Side-chain edits in a nanobody against a DUF3108 protein

The target is a bacterial DUF3108 domain-containing protein. Its site spans strands, helices and loops, and mixes hydrophobic side chains with charged and polar ones.

Target sequence: MNALIALLLIAAGFSDPGIPNGEKVVYLGYDQGTTREIIHEVYDKGDHYYSIHKHIDTTRIVTKCWVRKSDFSTIRMIKDRSGRFQLGVESIEGGILVSDGFKDKQSMLKHEGRFYDRHTLIEAFRAFPFDDPGTIEFGFFESNVGTVITGACVYGGIHTIQTEIGDFRCHKLTLGFKSFIVKTLYKVVLAGRSFDFYYEVAEPHRMIYWTDNKDGYMKLIRIENEGE

The binder is a 123-residue nanobody, which starts as: EVQLLESGGGEVQPGGSLRLSCAASGFTMILYVMSWYRQAPGKQREWVSTILVLGNTDYAESVKGRFTISRDNAKNTLYLQMSSLRAEDTAVYYCATEPGFPGFLDSDNRFYWGQGTLVTVKP

The predicted pose of the binder on its target:
Amino acid sequence: MNALIALLLIAAGFSDPGIPNGEKVVYLGYDQGTTREIIHEVYDKGDHYYSIHKHIDTTRIVTKCWVRKSDFSTIRMIKDRSGRFQLGVESIEGGILVSDGFKDKQSMLKHEGRFYDRHTLIEAFRAFPFDDPGTIEFGFFESNVGTVITGACVYGGIHTIQTEIGDFRCHKLTLGFKSFIVKTLYKVVLAGRSFDFYYEVAEPHRMIYWTDNKDGYMKLIRIENEGE
Amino acid sequence: EVQLLESGGGEVQPGGSLRLSCAASGFTMILYVMSWYRQAPGKQREWVSTILVLGNTDYAESVKGRFTISRDNAKNTLYLQMSSLRAEDTAVYYCATEPGFPGFLDSDNRFYWGQGTLVTVKP
């Protein structure tokens, strides 16, 4: 493949928006009848970003995410519940290593190429090319499904999101799926839910609002550190 | 509200078979990773088997080839078909949902357990 063709093949996709080191924001999260604050911190580690998502509730869920700067694909994800290791997902040579802390078991999924674990999607979708919006296909991974499937990041225009700390003009992104079979299965499994992410138009495109368009959401309530 | 109710336990001779059932209410089972666990007297609870959202299954080494997990989504019921039963399989068997509900971003609900059903394999 000549250099021009290779350049064209890599021109569409997620790319580093330049996340400030030490950015810290707080969301009000709601699902299944309960609310909690969720703290997101992001750190620039040179060749990757490290983010941490903390639920401030009795579950004390902590999700740590390592993503590649080049395309925000998942390097590693670790989820703890109340200080106990629950789930790990890691990019390894030839595939994906899945560690289940509650079963004390590891398994390997064969997979070639980059993938995006569901827990890292908030970071990955922030890397959407908002200046030339379209649909980006990507390798979506959810350990409860057990395989990498083709997901889609679908642009939905600009919307105003009202929050307690102000109104934000946001880019809307929707998680979709390419395969008719996967679309049909997820329609049943998701019980009519769809997943929308709203990223601030102003750089550095912080996520302001996430919703499953039914009874689950996260909405920004505080910016504690804009980062450097 | 979420409820899980196991049934089908009882006494059986070595080499025999039993089918355990776990009826779920308050949620749609296809949306969840479902598992069986067991606890023998004086022992720690141990994992037995799991069925993923798309139907892939996994088993503890001690039961592989002898036990089969399945579910009937129309009946909202999980099953464990046990065969070639041994005295060491004597335990209370529990069905459970696994944390991290399938298909929901950032949604992790409680790990729900049933009340258990006793399986006794006669010596």

Numbering is sequential along each chain and follows no antibody scheme. Nothing here rests on binding measurements: every structure and every effect is a prediction. Each mutant is built on the running best and compared with it.

The first mutant is p.Leu31Ala/p.Gly103Leu/p.Phe104Asp. In CDR1, Leu31 rests on target Val189; in CDR3, Gly103 grazes target Phe195 and Phe104 makes a backbone hydrogen bond to target Arg118. The predicted effect is positive, and all three edits are carried forward. Ala31 and Asp104 keep the old contacts, while Leu103 lies against target Phe140, Glu142, Tyr186 and Phe195. The added packing or the smaller residue at 31 may help, but their effects cannot be separated.

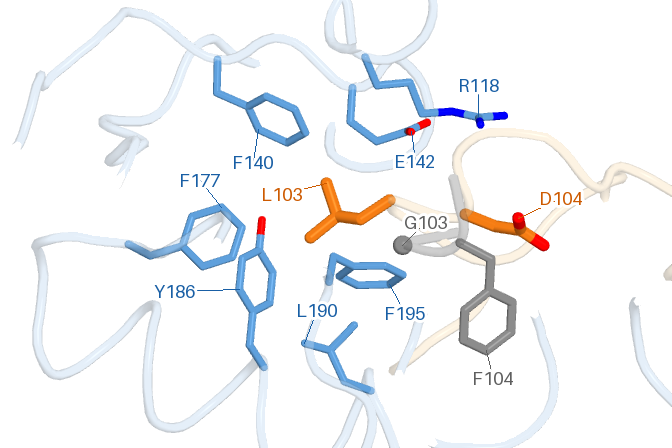
Edits p.Gly103Leu/p.Phe104Asp, with old side chains gray, new ones orange, and target residues including Arg118, Phe140 and Phe195 blue. The close-ups each come from a single predicted structure, whose polar contacts are dashed; a bond that most other predictions lack is treated as absent in the text.

Next, p.Ala31Trp enlarges the alanine that touches target Val189. The modelled interaction gets weaker, so alanine stays. Tryptophan reaches target Leu185, Val188 and Val189, but binder Ile30, Val53 and Leu103 each lose packing. The bulky ring probably gains its contacts by unseating other parts of the binder.

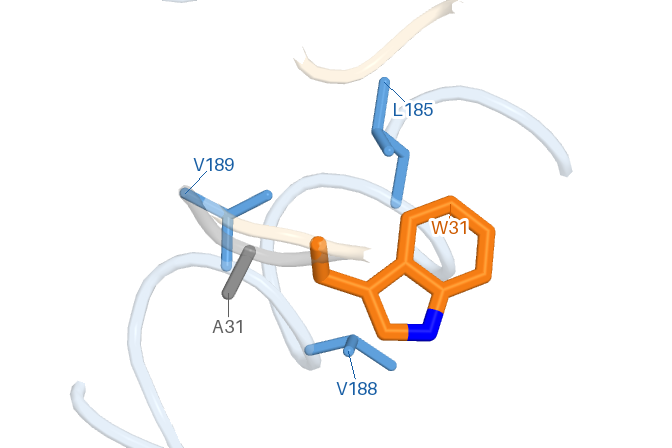
Edit p.Ala31Trp beside target Leu185, Val188 and Val189.

In p.Pro99Leu/p.Pro102Gly, two CDR3 prolines are replaced. Pro99 only brushes target Gln86, Phe102 and Asn144, while Pro102 sits against that asparagine. This mutant is inferior by the score and is dropped. The pose shifts, Leu99 finds no stable partner, and Gly102 makes a backbone hydrogen bond to target Arg118. Proline restricts the backbone, so losing both may leave the loop too flexible.

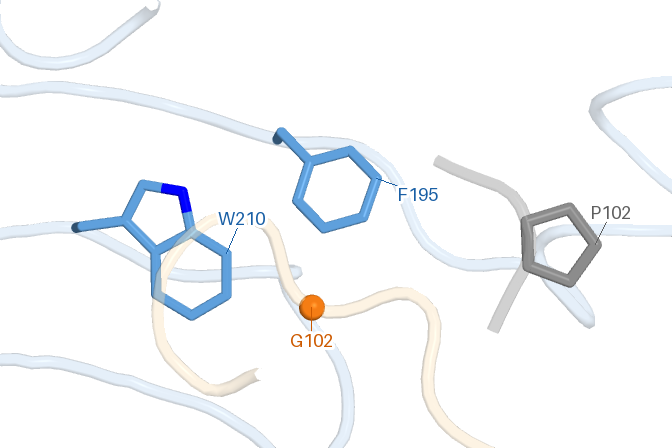
Edit p.Pro102Gly near target Phe195 and Trp210, with the old binder laid onto the new pose.

Mutant p.Asp58Glu/p.Pro99Glu lengthens the CDR2 acid paired with target Lys105 and replaces the lightly engaged Pro99. The predicted effect is neutral, and the running best stands. In a shifted pose, Glu58 forms salt bridges with target Lys103 and Lys105, and Glu99 makes a backbone hydrogen bond to target Asn144. Binder Glu98 loses its own bridge to target Lys103, so gains and losses may cancel.

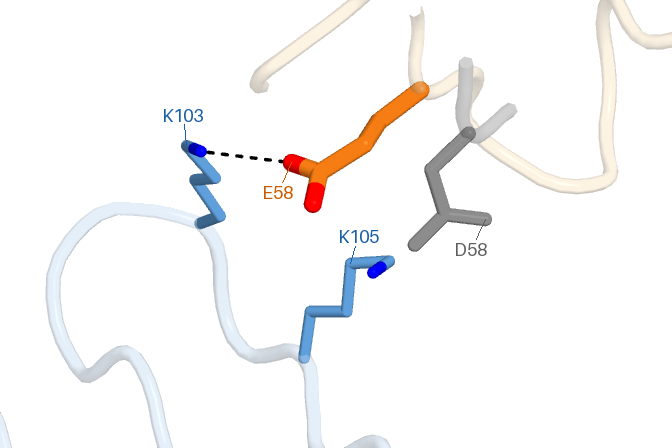
Edit p.Asp58Glu with target Lys103 and Lys105.

With p.Pro102Lys/p.Asp104Glu, the changes fall on the proline against target Asn144 and the aspartate whose backbone bonds to target Arg118. The mutant is about equal by the score and is not kept. The binder repositions, with Lys102 pairing with target Asp31 and taking over the bond to Arg118, and Glu104 touching target Ile122 and Met218. The lysine also approaches target Arg193, whose like charge may offset the gains.

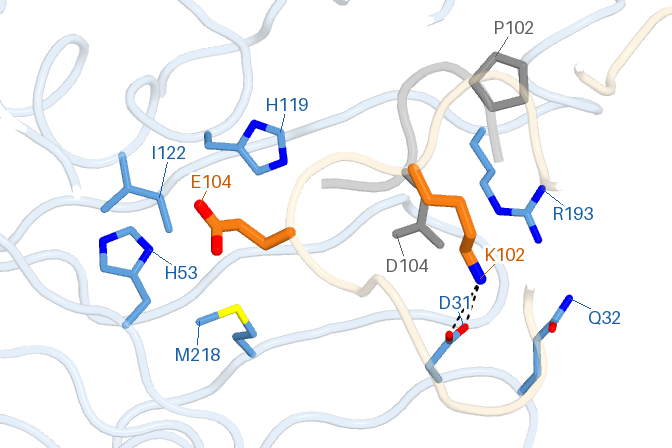
Edits p.Pro102Lys/p.Asp104Glu near target Asp31, Ile122, Arg193 and Met218, with the old binder laid onto the new pose.

Mutant p.Glu98Arg/p.Asn109Asp alters charges in CDR3, where Glu98 pairs with target Lys103 and Asn109 scarcely reaches target Gln32. The change is computed to be favorable, and both edits join the running best. As the pose shifts, Asp109 forms salt bridges with target Lys79 and Arg118, Arg98 skims target Phe102 and Asn144, and binder Asp58 picks up target Lys103. An acid facing a basic patch is a plausible reason, although neither edit is tested alone.

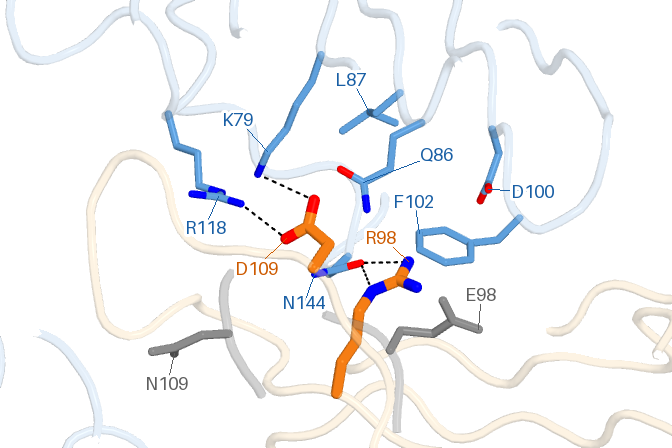
Edits p.Glu98Arg/p.Asn109Asp near target Lys79, Phe102, Arg118 and Asn144, with the old binder laid onto the new pose.

In CDR2, p.Leu52Asn replaces a leucine lying against target Asn144. The modelled interaction is essentially unchanged, and leucine is retained. Asn52 hydrogen-bonds to the backbone of target Val145, which binder Val53 now also touches. A polar contact seems to substitute evenly for packing here.

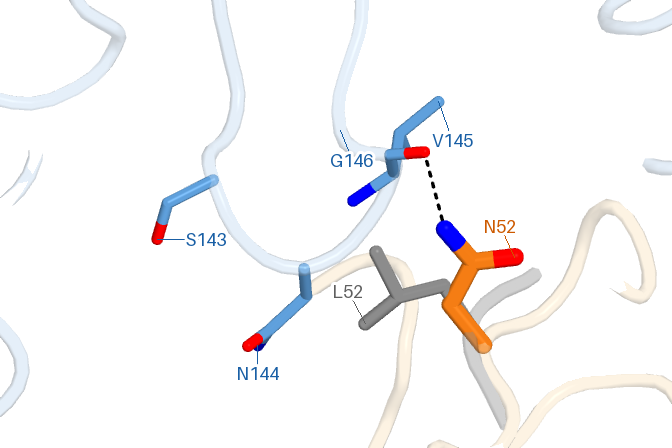
Edit p.Leu52Asn beside target Ser143, Asn144, Val145 and Gly146.

Mutant p.Leu103Gly/p.Asp104Phe restores two starting residues. At this stage Leu103 leans on target Arg193, while Asp104 touches target Trp210 and bonds through its backbone to target Arg118. The result is superior by the score and becomes the running best. Gly103 now supplies that backbone bond, and Phe104 nestles among target Arg118, Leu121, Leu175, Phe195, Phe197 and Trp210. This largely hydrophobic pocket probably suits a ring better than a carboxylate, with glycine allowing the fit. In hindsight, Ala31 may explain the first mutant's gain, though the background has since changed.

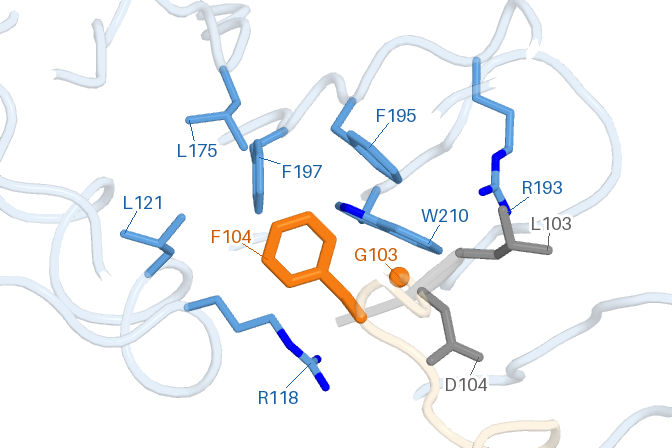
Edits p.Leu103Gly/p.Asp104Phe among target Arg118, Leu121, Phe195, Phe197 and Trp210.

In p.Asp58Asn/p.Gly100Glu, the binder exchanges the acid bridging target Lys103 and Lys105, along with a CDR3 glycine whose backbone bonds to target Asn144. The predicted effect is strongly negative, and the mutant is discarded. It cannot be placed reliably, so its contacts are unknown. Lost salt bridges, crowding at position 100, or both could be responsible.

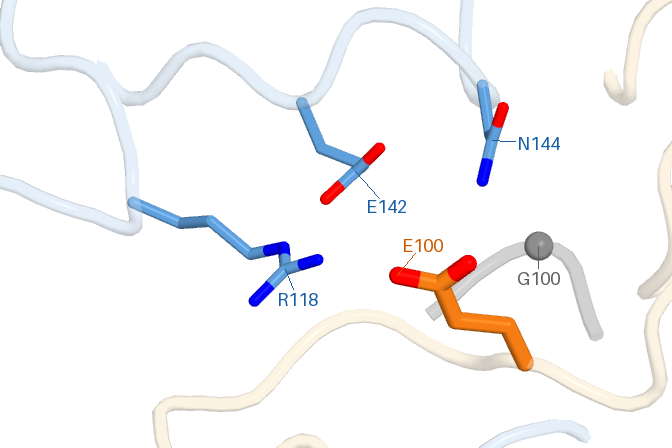
Edit p.Gly100Glu near target Arg118, Glu142 and Asn144, with the mutant laid onto the earlier design's pose.

The single edit p.Pro102Gln changes a proline that now rests on target Arg118. It is computed to be roughly neutral, so proline remains. Gln102 makes a backbone hydrogen bond to target Arg193 and binder Arg98 gains polar contacts, while binder Phe104 loses touch with target Leu175. This position appears fairly tolerant.

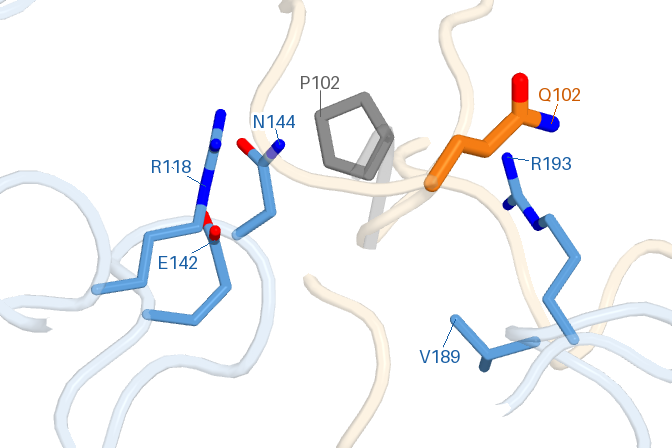
Edit p.Pro102Gln with target Arg118, Asn144 and Arg193.

Mutant p.Arg98Val/p.Gly103Glu replaces the arginine now lying on target Phe102 and the glycine bonded to target Arg118. The modelled interaction gets weaker, and neither edit is kept. Val98 hardly meets the target. Glu103 pairs with target Arg193 but lies near target Asp31 and Asp215, and binder Phe104 loses part of its pocket packing. Charge repulsion, a less well seated ring and loss of the arginine may all contribute.

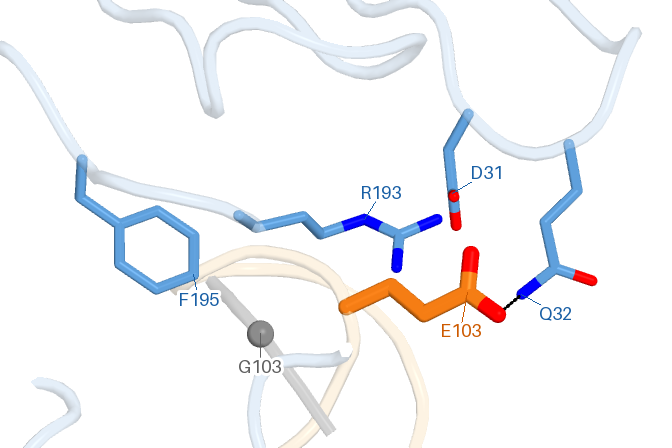
Edit p.Gly103Glu with target Asp31, Gln32, Arg193 and Phe195.

In p.Arg98Glu/p.Leu105Phe, the same arginine changes together with a CDR3 leucine touching target Asp31, Trp210 and Met218. By the score this mutant is far inferior, and it is set aside. Glu98 regains target Lys103, and Phe105 contacts target Ile122, Phe197, Trp210 and Met218. However, the pose moves, binder Asp58 loses target Lys103, and binder Phe101 leaves target Phe195. The two acids may compete for one lysine, or the larger ring may displace the loop.

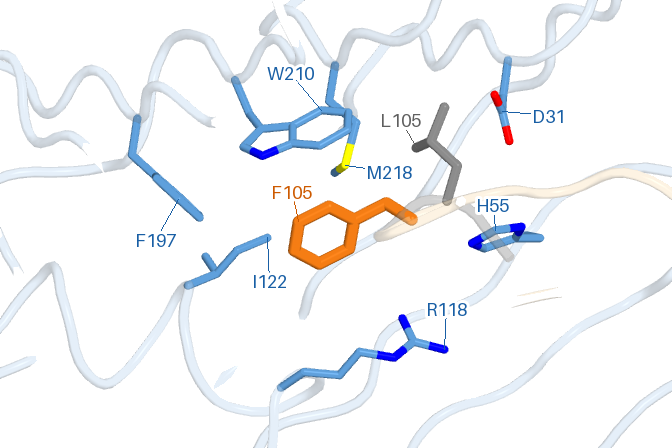
Edit p.Leu105Phe among target Ile122, Phe197, Trp210 and Met218.

Mutant p.Asp58Ala/p.Gly100Asp revisits the acid between target Lys103 and Lys105 and the glycine bonded to target Asn144. It is computed to be highly unfavorable, leaving the running best unchanged. No trustworthy pose emerges from which to read contacts. At least one of these binder residues probably matters greatly, but paired edits cannot show which.

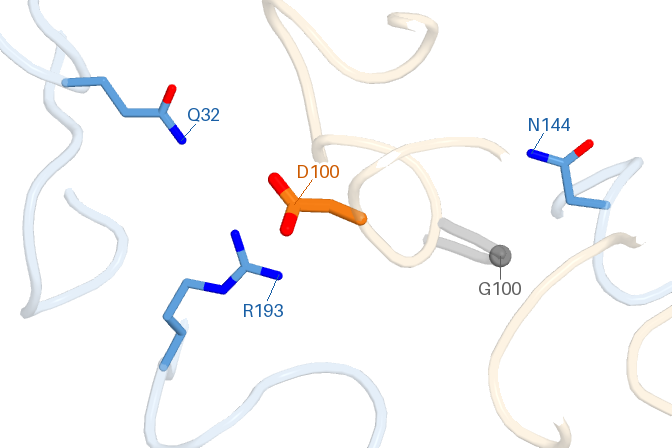
Edit p.Gly100Asp near target Gln32, Asn144 and Arg193, with the mutant laid onto the earlier design's pose.

Near the end of CDR3, p.Phe111Leu replaces a ring resting against target Phe102. The modelled interaction gets much stronger, and the edit is carried forward. Leu111 keeps the same partner, while binder Arg98 gains a hydrogen bond to target Asn144 and binder Asp109 a backbone bond to target Gln86. The smaller side chain may let the loop settle, even though binder Arg110 nears the like-charged target Arg81. The contacts do not fully explain so large a gain.

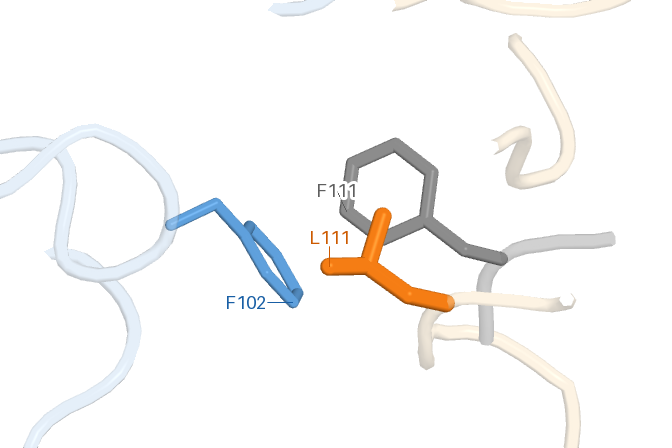
Edit p.Phe111Leu beside target Phe102.

Mutant p.Leu105Lys puts a charge where leucine touches target Asp31, Trp210, Gly216 and Met218. The predicted effect is negative, so leucine stays. Lys105 forms salt bridges with target Asp212 and Asp215 but sits near target Arg193, and binder Phe101 loses contacts with target Arg118 and Arg193. Repulsion and disturbed packing probably outweigh the new ion pairs.

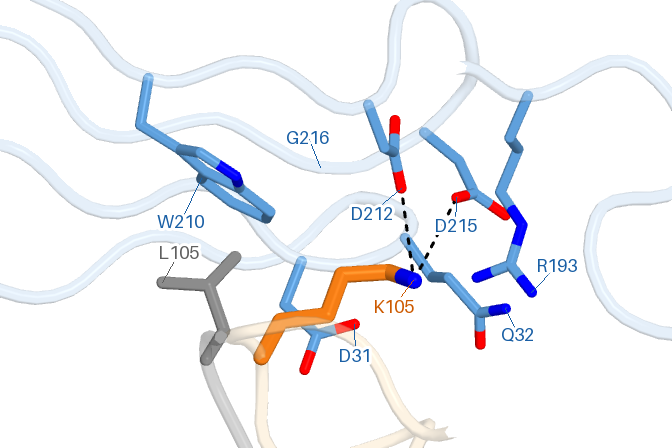
Edit p.Leu105Lys with target Arg193, Trp210, Asp212 and Asp215.

The overall best design differs from the start by p.Leu31Ala/p.Glu98Arg/p.Asn109Asp/p.Phe111Leu. It is far superior to the start by the score, and its interface is predicted with confidence.

Its sequence is: EVQLLESGGGEVQPGGSLRLSCAASGFTMIAYVMSWYRQAPGKQREWVSTILVLGNTDYAESVKGRFTISRDNAKNTLYLQMSSLRAEDTAVYYCATRPGFPGFLDSDDRLYWGQGTLVTVKP

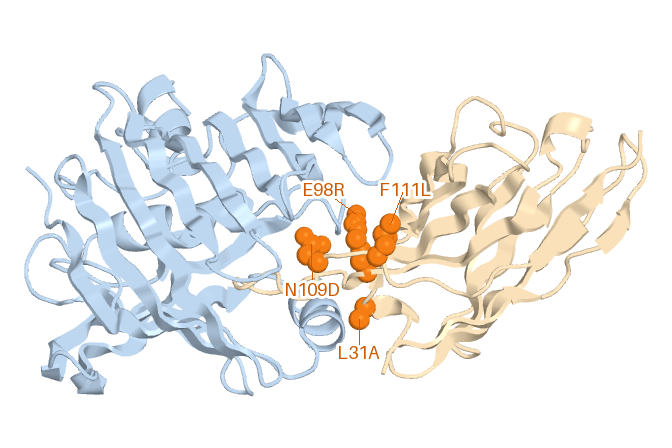
The whole final complex, with the target pale blue, the binder pale orange, and side chains that differ from the start as orange spheres.

Against this target, the predictions favor an interface carried mainly by CDR3. Binder Phe101, Phe104 and Leu105 cover the hydrophobic surface around target Phe195 and Trp210, while binder Gly100 and Gly103 offer backbone bonds to target Asn144 and Arg118. Acids at binder positions 106 and 109 face target Lys79, and another at 58 meets target Lys103 and Lys105. Beside target Phe102, the favored binder residues are leucine at 111, the clearest single-edit gain, and probably arginine at 98. Alanine suits binder position 31, and positions 52 and 102 tolerate an amide side chain.

The predictions disfavor tryptophan at binder position 31 and lysine at 105. Less certainly, because the edits come in pairs, they disfavor losing the acid at 58, placing acids at 98, 100, 103 or 104, and putting phenylalanine at 105. A new salt bridge or a larger contact patch has to be weighed against what it displaces elsewhere.